The target is a peptidase M10 metallopeptidase domain-containing protein from the Terrabacteria group: MPATREKVRLHLKVLENPDIPIGKMVNAMSEVYSTAGLDVEIVSTETLNLPHLKDVDVGTCTMGNITDEQKELFEYRNNVNDNELTVYFVRSTIPPYNGCAAHPLQRPGAVVTRVASVWTLGHEIGHVLGLQHVNNNDQLMTGNGTGNITNPPPDLNSSEIDTMRNSQYTTPN

The starting binder is a nanobody: QVQLVESGGGLVQAGGSLRLSCAASGSILSDYSSGWYRQAPGKQRELVAAITASGKLYYADSVKGRFTLSRDNAKNTVYLQMNSLKPEDTAVYYCNVNKDRPYWGQGTQVTVSS

Structure prediction before any mutation:
């Protein structure tokens, strides 16, 4: 039975370019997401000059504990539709993570840092689409750091694919 | 290539103090996040304290109010002042700098006796 293709639509907001080019991160994400029948669409890319948010405080990086700096950063979402996601490319987070998918209510998106792996973008958007960590370095959602992924490209399992495709942030093509 | 040289570890009685130092090769601390991790036997390495390029600080809850992270960019050195030490602070302490990849020092043993 052919899978109906859906899409996830991203707006990229760049405070600091990552060491791995953004295009490589998008291509890596697209390779993995295609196995879920999801196309990745980059709707816009914008440079933001916000020196005070280049090193952003994300606290515990949990949905229930959003910092004031996260609230400020995620207000930079002009022309982003309700079913679209933002990605903020920053120099670092404090505490230092490769990325963080915690976001204010009604402001879906993620932060990706300068030192992120090629898989970090897809991993963090996976969280925004409802996925949780797994203890398996062959999978995109490994909780052991995406720099430790084995046998690339990493996998998505059938339960994860169902979750992603049922997300309010994935839409029919 | 970044080289990190740690010093200041040792044996200390509970309630005592130690000051750890980490000298980095090159003048890199103003541009990159750095800090300290620790690893006790049989446990995972955990973040103790970190400082960003812009100077923003983080401390693990278990050390807040007892440990102070500071940085001297002119000496390219980051410090961890550890006061009111407890036996549970016993671990190998690793300096870390996050540049193109994470760089680690050799580790320095801190042992807190009761």
């Amino acid at each position: 039975m052919p899978a109906t293709r859906e899409k996830v639509r991203l707006h990229l907001k760049v405070l600091e370019n990552p060491d791995i080019p953004i295009g490589k991160m998008v291509n890596a994400m697209s390779e993995v997401y295609s196995t879920a029948g999801l196309d990745v669409e980059i709707v816009s890319t914008e440079t933001l000059n916000l020196p005070h948010l280049k090193d952003v405080d994300v606290g515990t990086c949990t949905m229930g504990n959003i910092t004031d700096e996260q609230k400020e950063l995620f207000e930079y979402r002009n022309n982003v539709n309700d079913n679209e996601l933002t990605v903020y490319f920053v120099r670092s987070t404090i505490p230092p993570y490769n990325g963080c998918a915690a976001h204010p209510l009604q402001r879906p998106g993620a932060v990706v840092t300068r030192v992120a792996s090629v898989w970090t973008l897809g991993h963090e958007i996976g969280h925004v689409l409802g996925l949780q960590h797994v203890n398996n370095n062959d999978q995109l959602m490994t909780g052991n750091g995406t720099g430790n992924i084995t046998n690339p490209p990493p996998d998505l399992n059938s339960s994860e694919i169902d979750t992603m495709r049922n997300s309010q942030y994935t839409t029919p093509n | 290539q970044v080289q990190l040289v740690e010093s200041g570890g040792g044996l200390v009685q509970a309630g005592g103090s130690l000051r750890l130092s980490c000298a980095a090769s090159g003048s890199i601390l103003s541009d990159y996040s750095s800090g300290w991790y620790r690893q006790a036997p049989g446990k995972q390495r955990e973040l103790v304290a970190a400082i960003t390029a812009s100077g923003k600080l983080y401390y693990a809850d278990s050390v807040k109010g007892r440990f102070t992270l500071s940085r001297d960019n002119a000496k390219n050195t980051v410090y961890l002042q550890m006061n009111s030490l407890k036996p549970e602070d016993t671990a190998v302490y690793y300096c870390n700098v996050n540049k193109d990849r994470p760089y680690w020092g050799q580790g320095t043993q801190v042992t807190v006796s009761s």

Residues are numbered sequentially along each chain, not by an antibody scheme. Every structure here is a prediction, and every effect on binding is a computed judgment of the modelled interface, not a measurement.

The target's site has a polar patch (His52, Asp55, Glu69), a nonpolar stretch (Ile94, Pro95, Pro96), and loops bearing Arg91, Arg114 and Val115. In the binder's CDR2, Thr52, Ser54 and Lys56 meet the polar patch, while Ala50 and Tyr58 join framework Leu47 on the nonpolar stretch. CDR1 reaches the target's Arg114. Each design is compared with the baseline, the best sequence so far.

The first mutation is Y32H, at a CDR1 tyrosine that rests against the target's Arg114. Predicted affinity increases, and this becomes the baseline. His32 hydrogen-bonds to Arg114, and the binder's Asp31 gains a salt bridge to it. The arginine seems better served by polar partners than by ring packing alone.

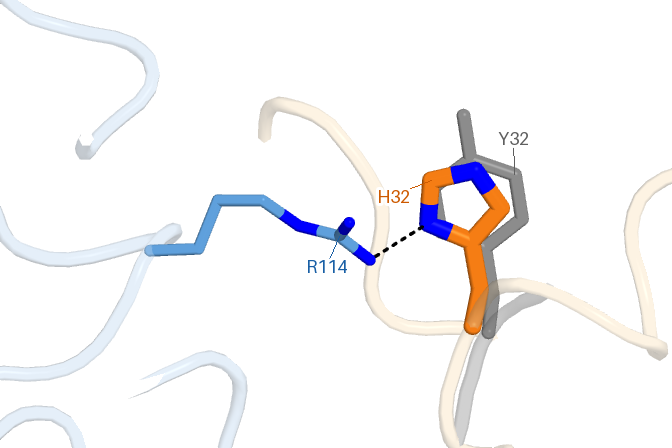
Y32H beside target Arg114, with the old side chain gray, the new one orange and the target's residues blue. Each close-up shows one of several predicted models, with close polar atoms joined by dashes; the text follows the consensus of the predictions, so the two can differ.

N98L changes a CDR3 asparagine that only grazes the target's Pro96 and Val115. Computed binding goes up, so the mutation stays. Leucine touches the same pair just as lightly, but it plausibly suits these nonpolar neighbors better than an amide does.

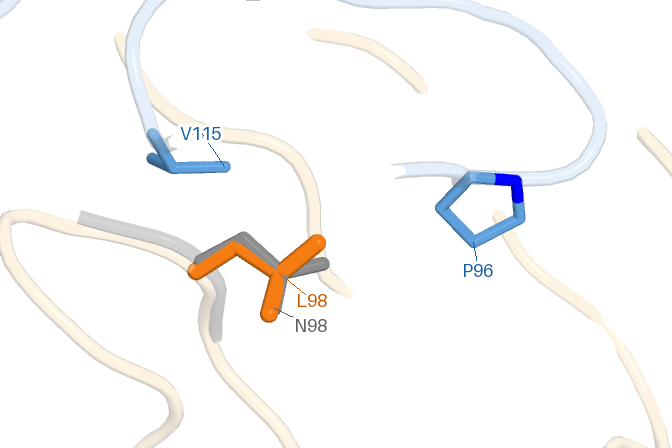
N98L with target Pro96 and Val115.

In S33T+P102S, CDR1's Ser33 starts in faint contact with the target's Ser92, while CDR3's Pro102 has no consistent partner. The pair increases predicted affinity, and both are carried forward. Thr33 brushes target Ser92 and Pro96, binder Leu98 settles against Val115, and binder Ala50 loses its packing on Pro96. The added methyl may improve the fit, but neither mutation can be credited alone.

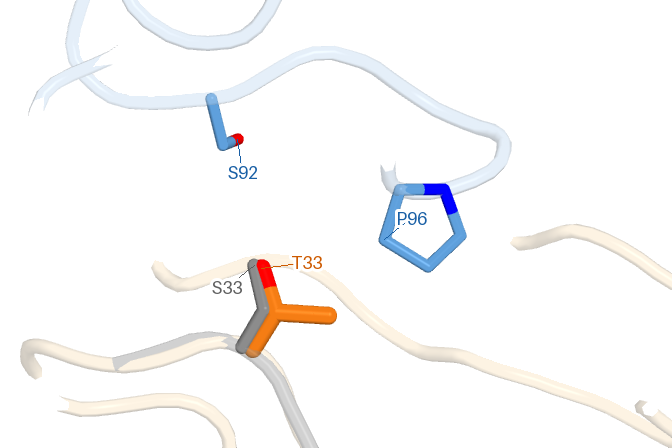
S33T with target Ser92 and Pro96.

A53S adds a hydroxyl to the CDR2 alanine lying against the target's Arg91. Computed binding goes down sharply. Ser53 hardly reaches Arg91, and although binder Ala50 regains Pro96, the binder's Thr52, Ser54 and Lys56 lose hydrogen bonds to target Asp55 or His52. A small polar addition apparently unsettles the whole loop.

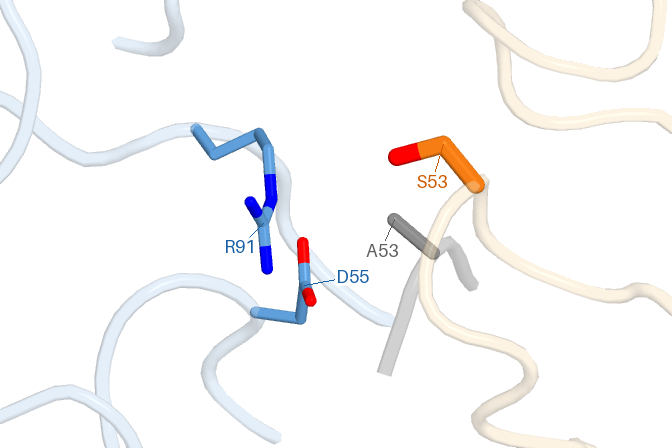
A53S with target Asp55 and Arg91.

L98F puts an aromatic ring in place of the CDR3 leucine that sits on the target's Val115. The result is a large decrease in predicted affinity. Phe98 contacts target Pro96, Tyr97 and Val115, so the contacts do not explain the loss. The rigid ring may be too bulky to fit comfortably.

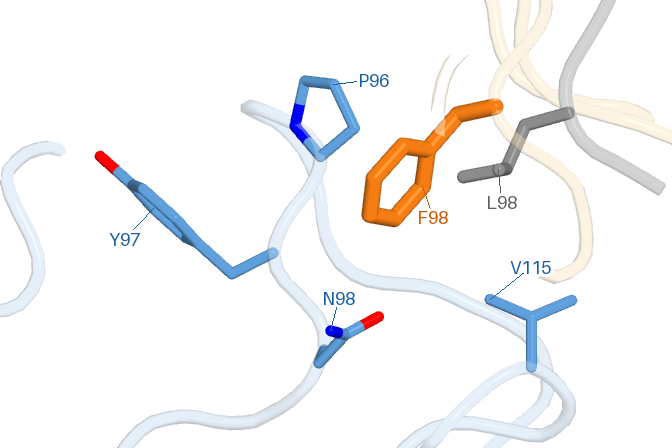
L98F with target Pro96, Tyr97, Asn98 and Val115.

I28T alters a CDR1 isoleucine with no lasting target contact. Predicted affinity decreases steeply. Thr28 has no steady partner either, but binder Asp31 loses its salt bridge to target Arg114, while binder Ala50 returns to Pro96. Ile28 may help hold CDR1 in shape from within.

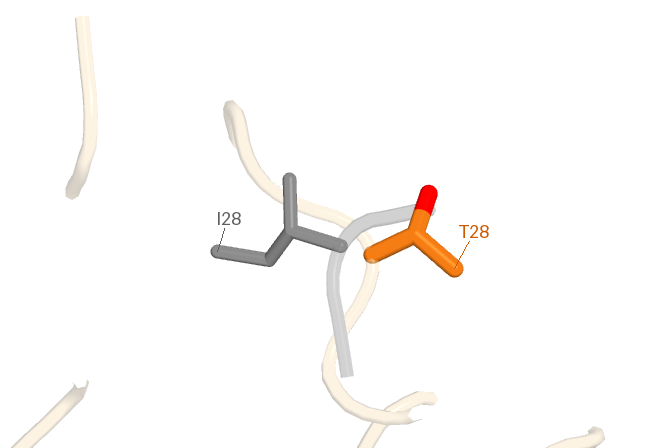
I28T, with no target residue close enough to be drawn.

Y58G removes the CDR2 ring that covers the target's Ile94 and Pro95. Computed binding goes far down, and the binder cannot be placed reliably. Glycine probably gives up the nonpolar packing and loosens the backbone as well.

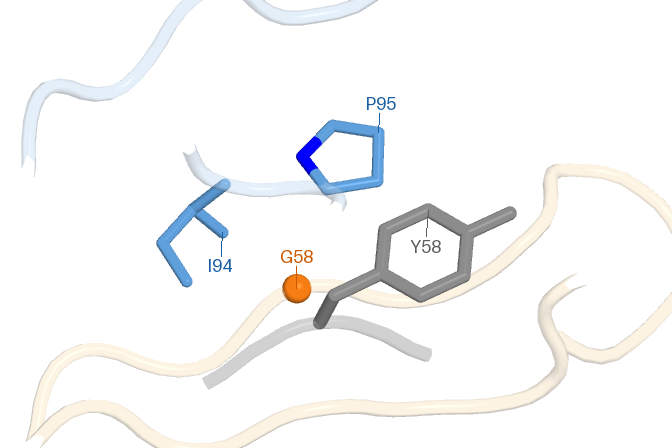
Y58G with target Ile94 and Pro95.

T52L replaces a CDR2 threonine that hydrogen-bonds to the target's Asp55 and leans on both Asp55 and Ile94. Predicted affinity decreases greatly, with no dependable pose to inspect. Leucine is larger and lacks a hydroxyl, so it likely crowds the aspartate without satisfying it.

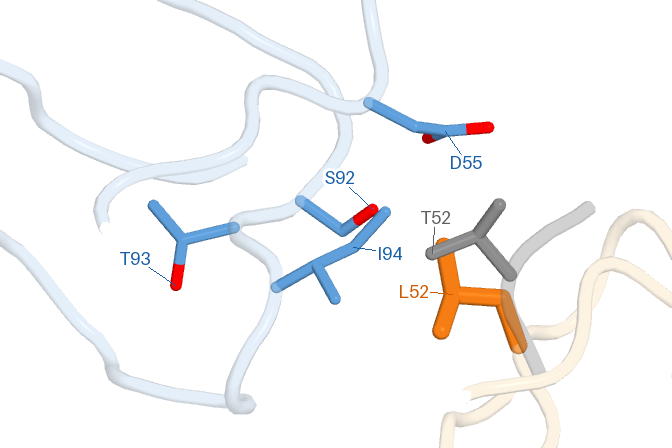
T52L with target Asp55, Ser92, Thr93 and Ile94.

S54N changes the CDR2 serine whose backbone and side chain both hydrogen-bond to the target's Asp55. Here computed binding goes down a long way. Asn54 keeps both kinds of bond and adds packing against Asp55, leaving the drop unexplained by contacts. Perhaps an amide is harder to accommodate than a compact hydroxyl.

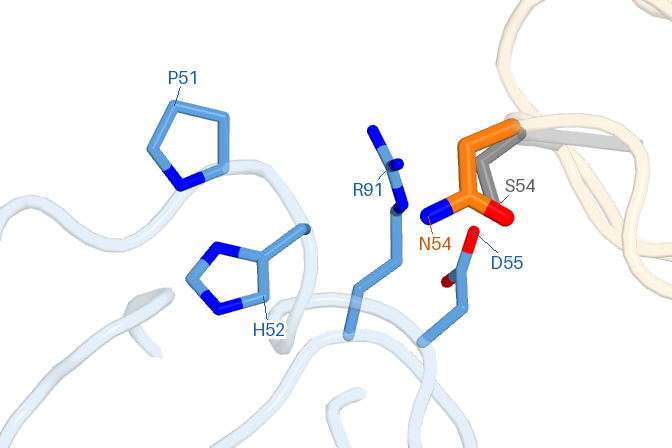
S54N with target Pro51, His52, Asp55 and Arg91.

K56N+Y58I changes two CDR2 residues. Lys56 lies against the target's Asp55, bonds to the backbone of His52 and Asp55, and forms a salt bridge with Glu69, while Tyr58 covers target Ile94 and Pro95. Predicted affinity decreases markedly. The binder adopts a different pose, with Asn56 meeting target Val26, Ser30 and Val40, and Ile58 meeting Val26 and Ile42. Losing charge and ring together probably weakens the hold on the original site, though their shares cannot be separated.

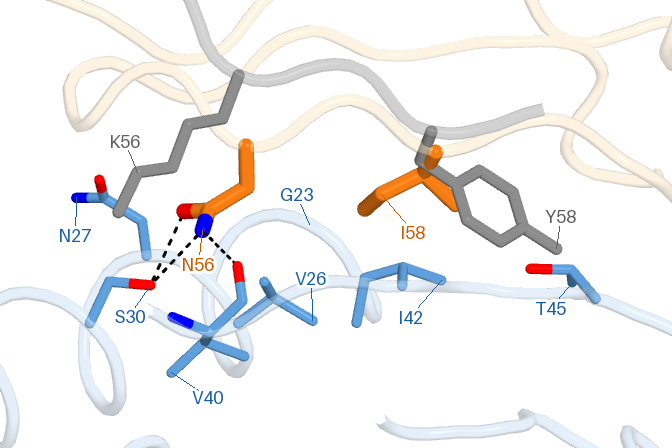
K56N+Y58I near target Val26, Ser30, Val40 and Ile42, with the old binder laid onto this design's pose.

A53Y brings a large ring to the spot where the binder's alanine meets target Arg91. Computed binding goes down heavily, and no convincing pose emerges. Taken with the serine result, this suggests that the position suits something both small and nonpolar.

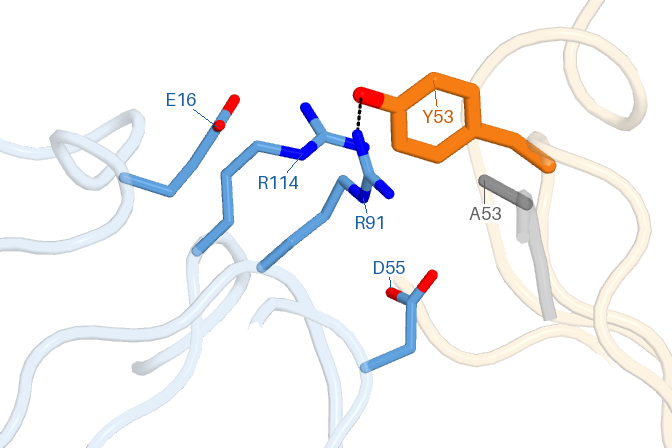
A53Y with target Glu16, Asp55, Arg91 and Arg114.

T52S trims a methyl from the threonine that bonds to the target's Asp55 and touches Ile94. Predicted affinity increases, giving a new baseline. Ser52 retains the hydrogen bond and packing with Asp55 but lets go of Ile94. The hydroxyl appears to be the useful part, and less bulk may let the loop sit more easily.

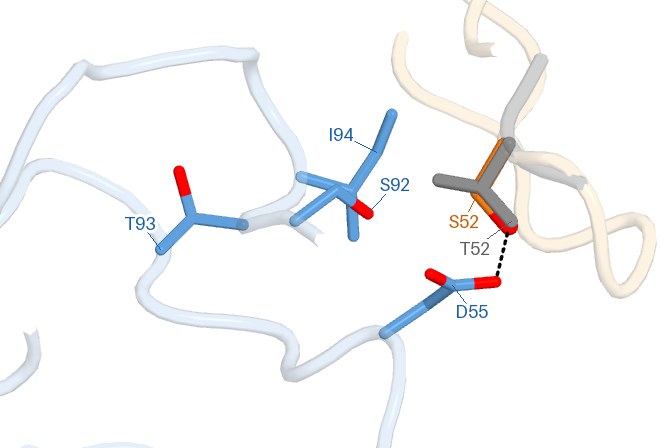
T52S with target Asp55, Ser92, Thr93 and Ile94.

S52A+D100Q changes that serine, bonded to target Asp55, along with a CDR3 aspartate that skims the target's Asp19. A large decrease in predicted affinity follows. Ala52 rests on Asp55 and Ile94 without a hydrogen bond. Gln100 bonds through its backbone to the target's Asn98 and Val115, and binder Leu47 picks up Pro95. The missing hydroxyl is a reasonable suspect, but D100Q could also contribute.

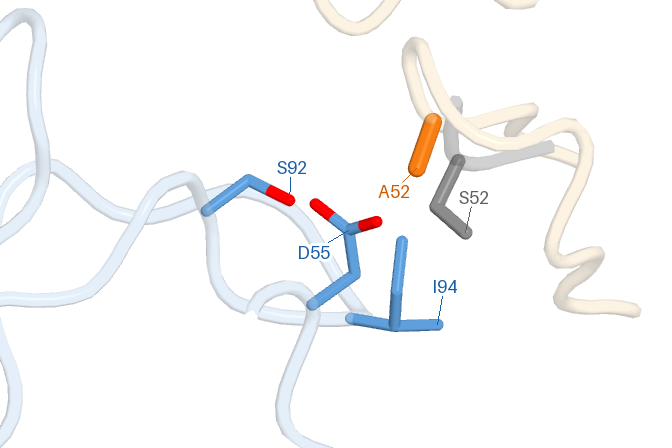
S52A with target Asp55, Ser92 and Ile94.

A53R+K56R places arginines at the alanine beside target Arg91 and at the lysine that engages target His52, Asp55 and Glu69. Computed binding goes down drastically, and the pose is too uncertain to read. Arg53 would bring bulk and positive charge next to Arg91, and Arg56 may not reproduce the lysine's geometry. Either could be responsible.

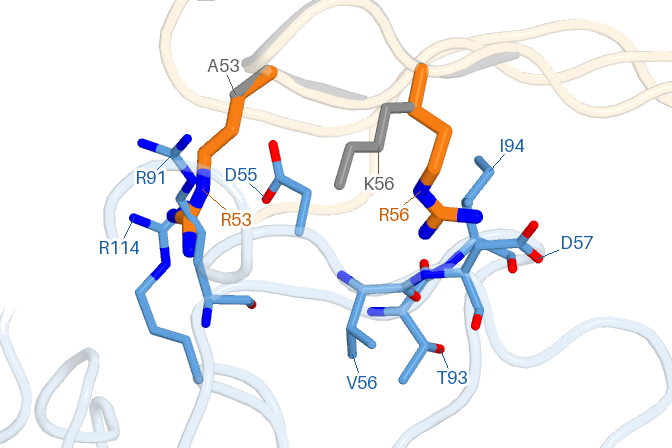
A53R+K56R laid onto the earlier design's pose, near target Asp55, Asp57, Arg91, Ile94 and Arg114.

S54Q lengthens the side chain where the binder's Ser54 hydrogen-bonds to target Asp55. Predicted affinity decreases, though less than with asparagine. Gln54 keeps its backbone bond to Asp55, bonds to the target backbone at Pro51 and Asp55, and lies against His52 and Asp55. Binder Ala53 also gains a backbone bond to Asp55. These additions do not account for the decline, which may reflect the cost of fitting a longer, flexible side chain.

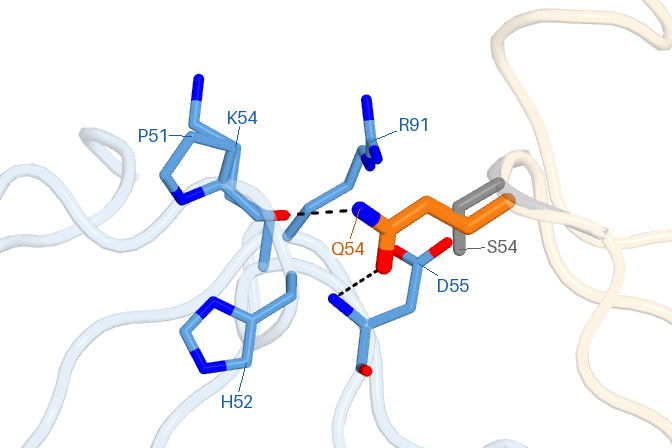
S54Q with target Pro51, His52, Lys54, Asp55 and Arg91.

I51P replaces a CDR2 isoleucine in marginal contact with the target's Ile94. Computed binding goes down severely, with no trustworthy placement of the binder. Proline restricts the backbone and removes its NH, which could distort the strand leading into the loop.

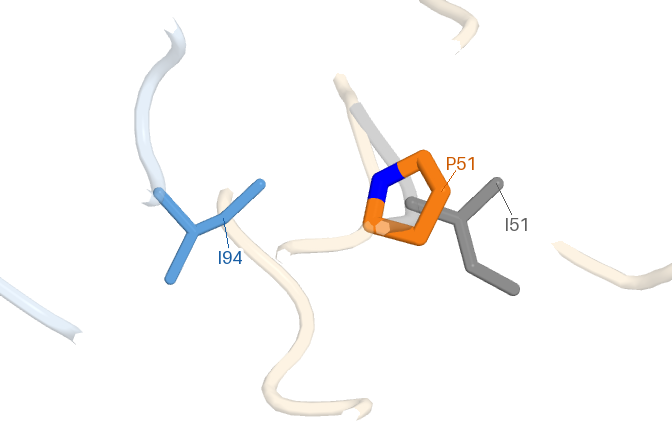
I51P laid onto the earlier design's pose, beside target Ile94.

The best design is Y32H+S33T+T52S+N98L+P102S, with a confidently modelled interface and a large increase in predicted affinity over the start: QVQLVESGGGLVQAGGSLRLSCAASGSILSDHTSGWYRQAPGKQRELVAAISASGKLYYADSVKGRFTLSRDNAKNTVYLQMNSLKPEDTAVYYCNVLKDRSYWGQGTQVTVSS

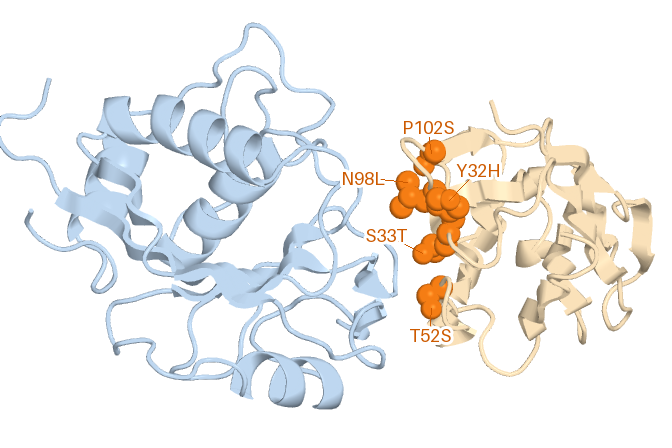
The whole final complex, with the target pale blue, the binder pale orange and side chains that differ from the start as orange spheres.

The predictions favor a binder whose CDR2 fits compactly around the target's Asp55. That means small hydroxyl side chains at 52 and 54, alanine at 53 against target Arg91, lysine at 56 reaching target Glu69 and the backbone of His52 and Asp55, and tyrosine at 58 over target Ile94 and Pro95. In CDR1, they favor Asp31 and His32 as polar partners for the target's Arg114, with Ile28 retained. The binder's Leu98 supplies moderate nonpolar bulk at target Val115, and Thr33, tested only alongside Ser102, rests on target Pro96.

They disfavor bulky side chains at binder positions 52 to 54, serine at 53, threonine at 28, proline at 51, phenylalanine at 98 and removal of the ring at 58. Several designs add contacts yet lose computed binding, so on this surface the predictions reward a well-sized side chain with suitable chemistry over one that simply touches more.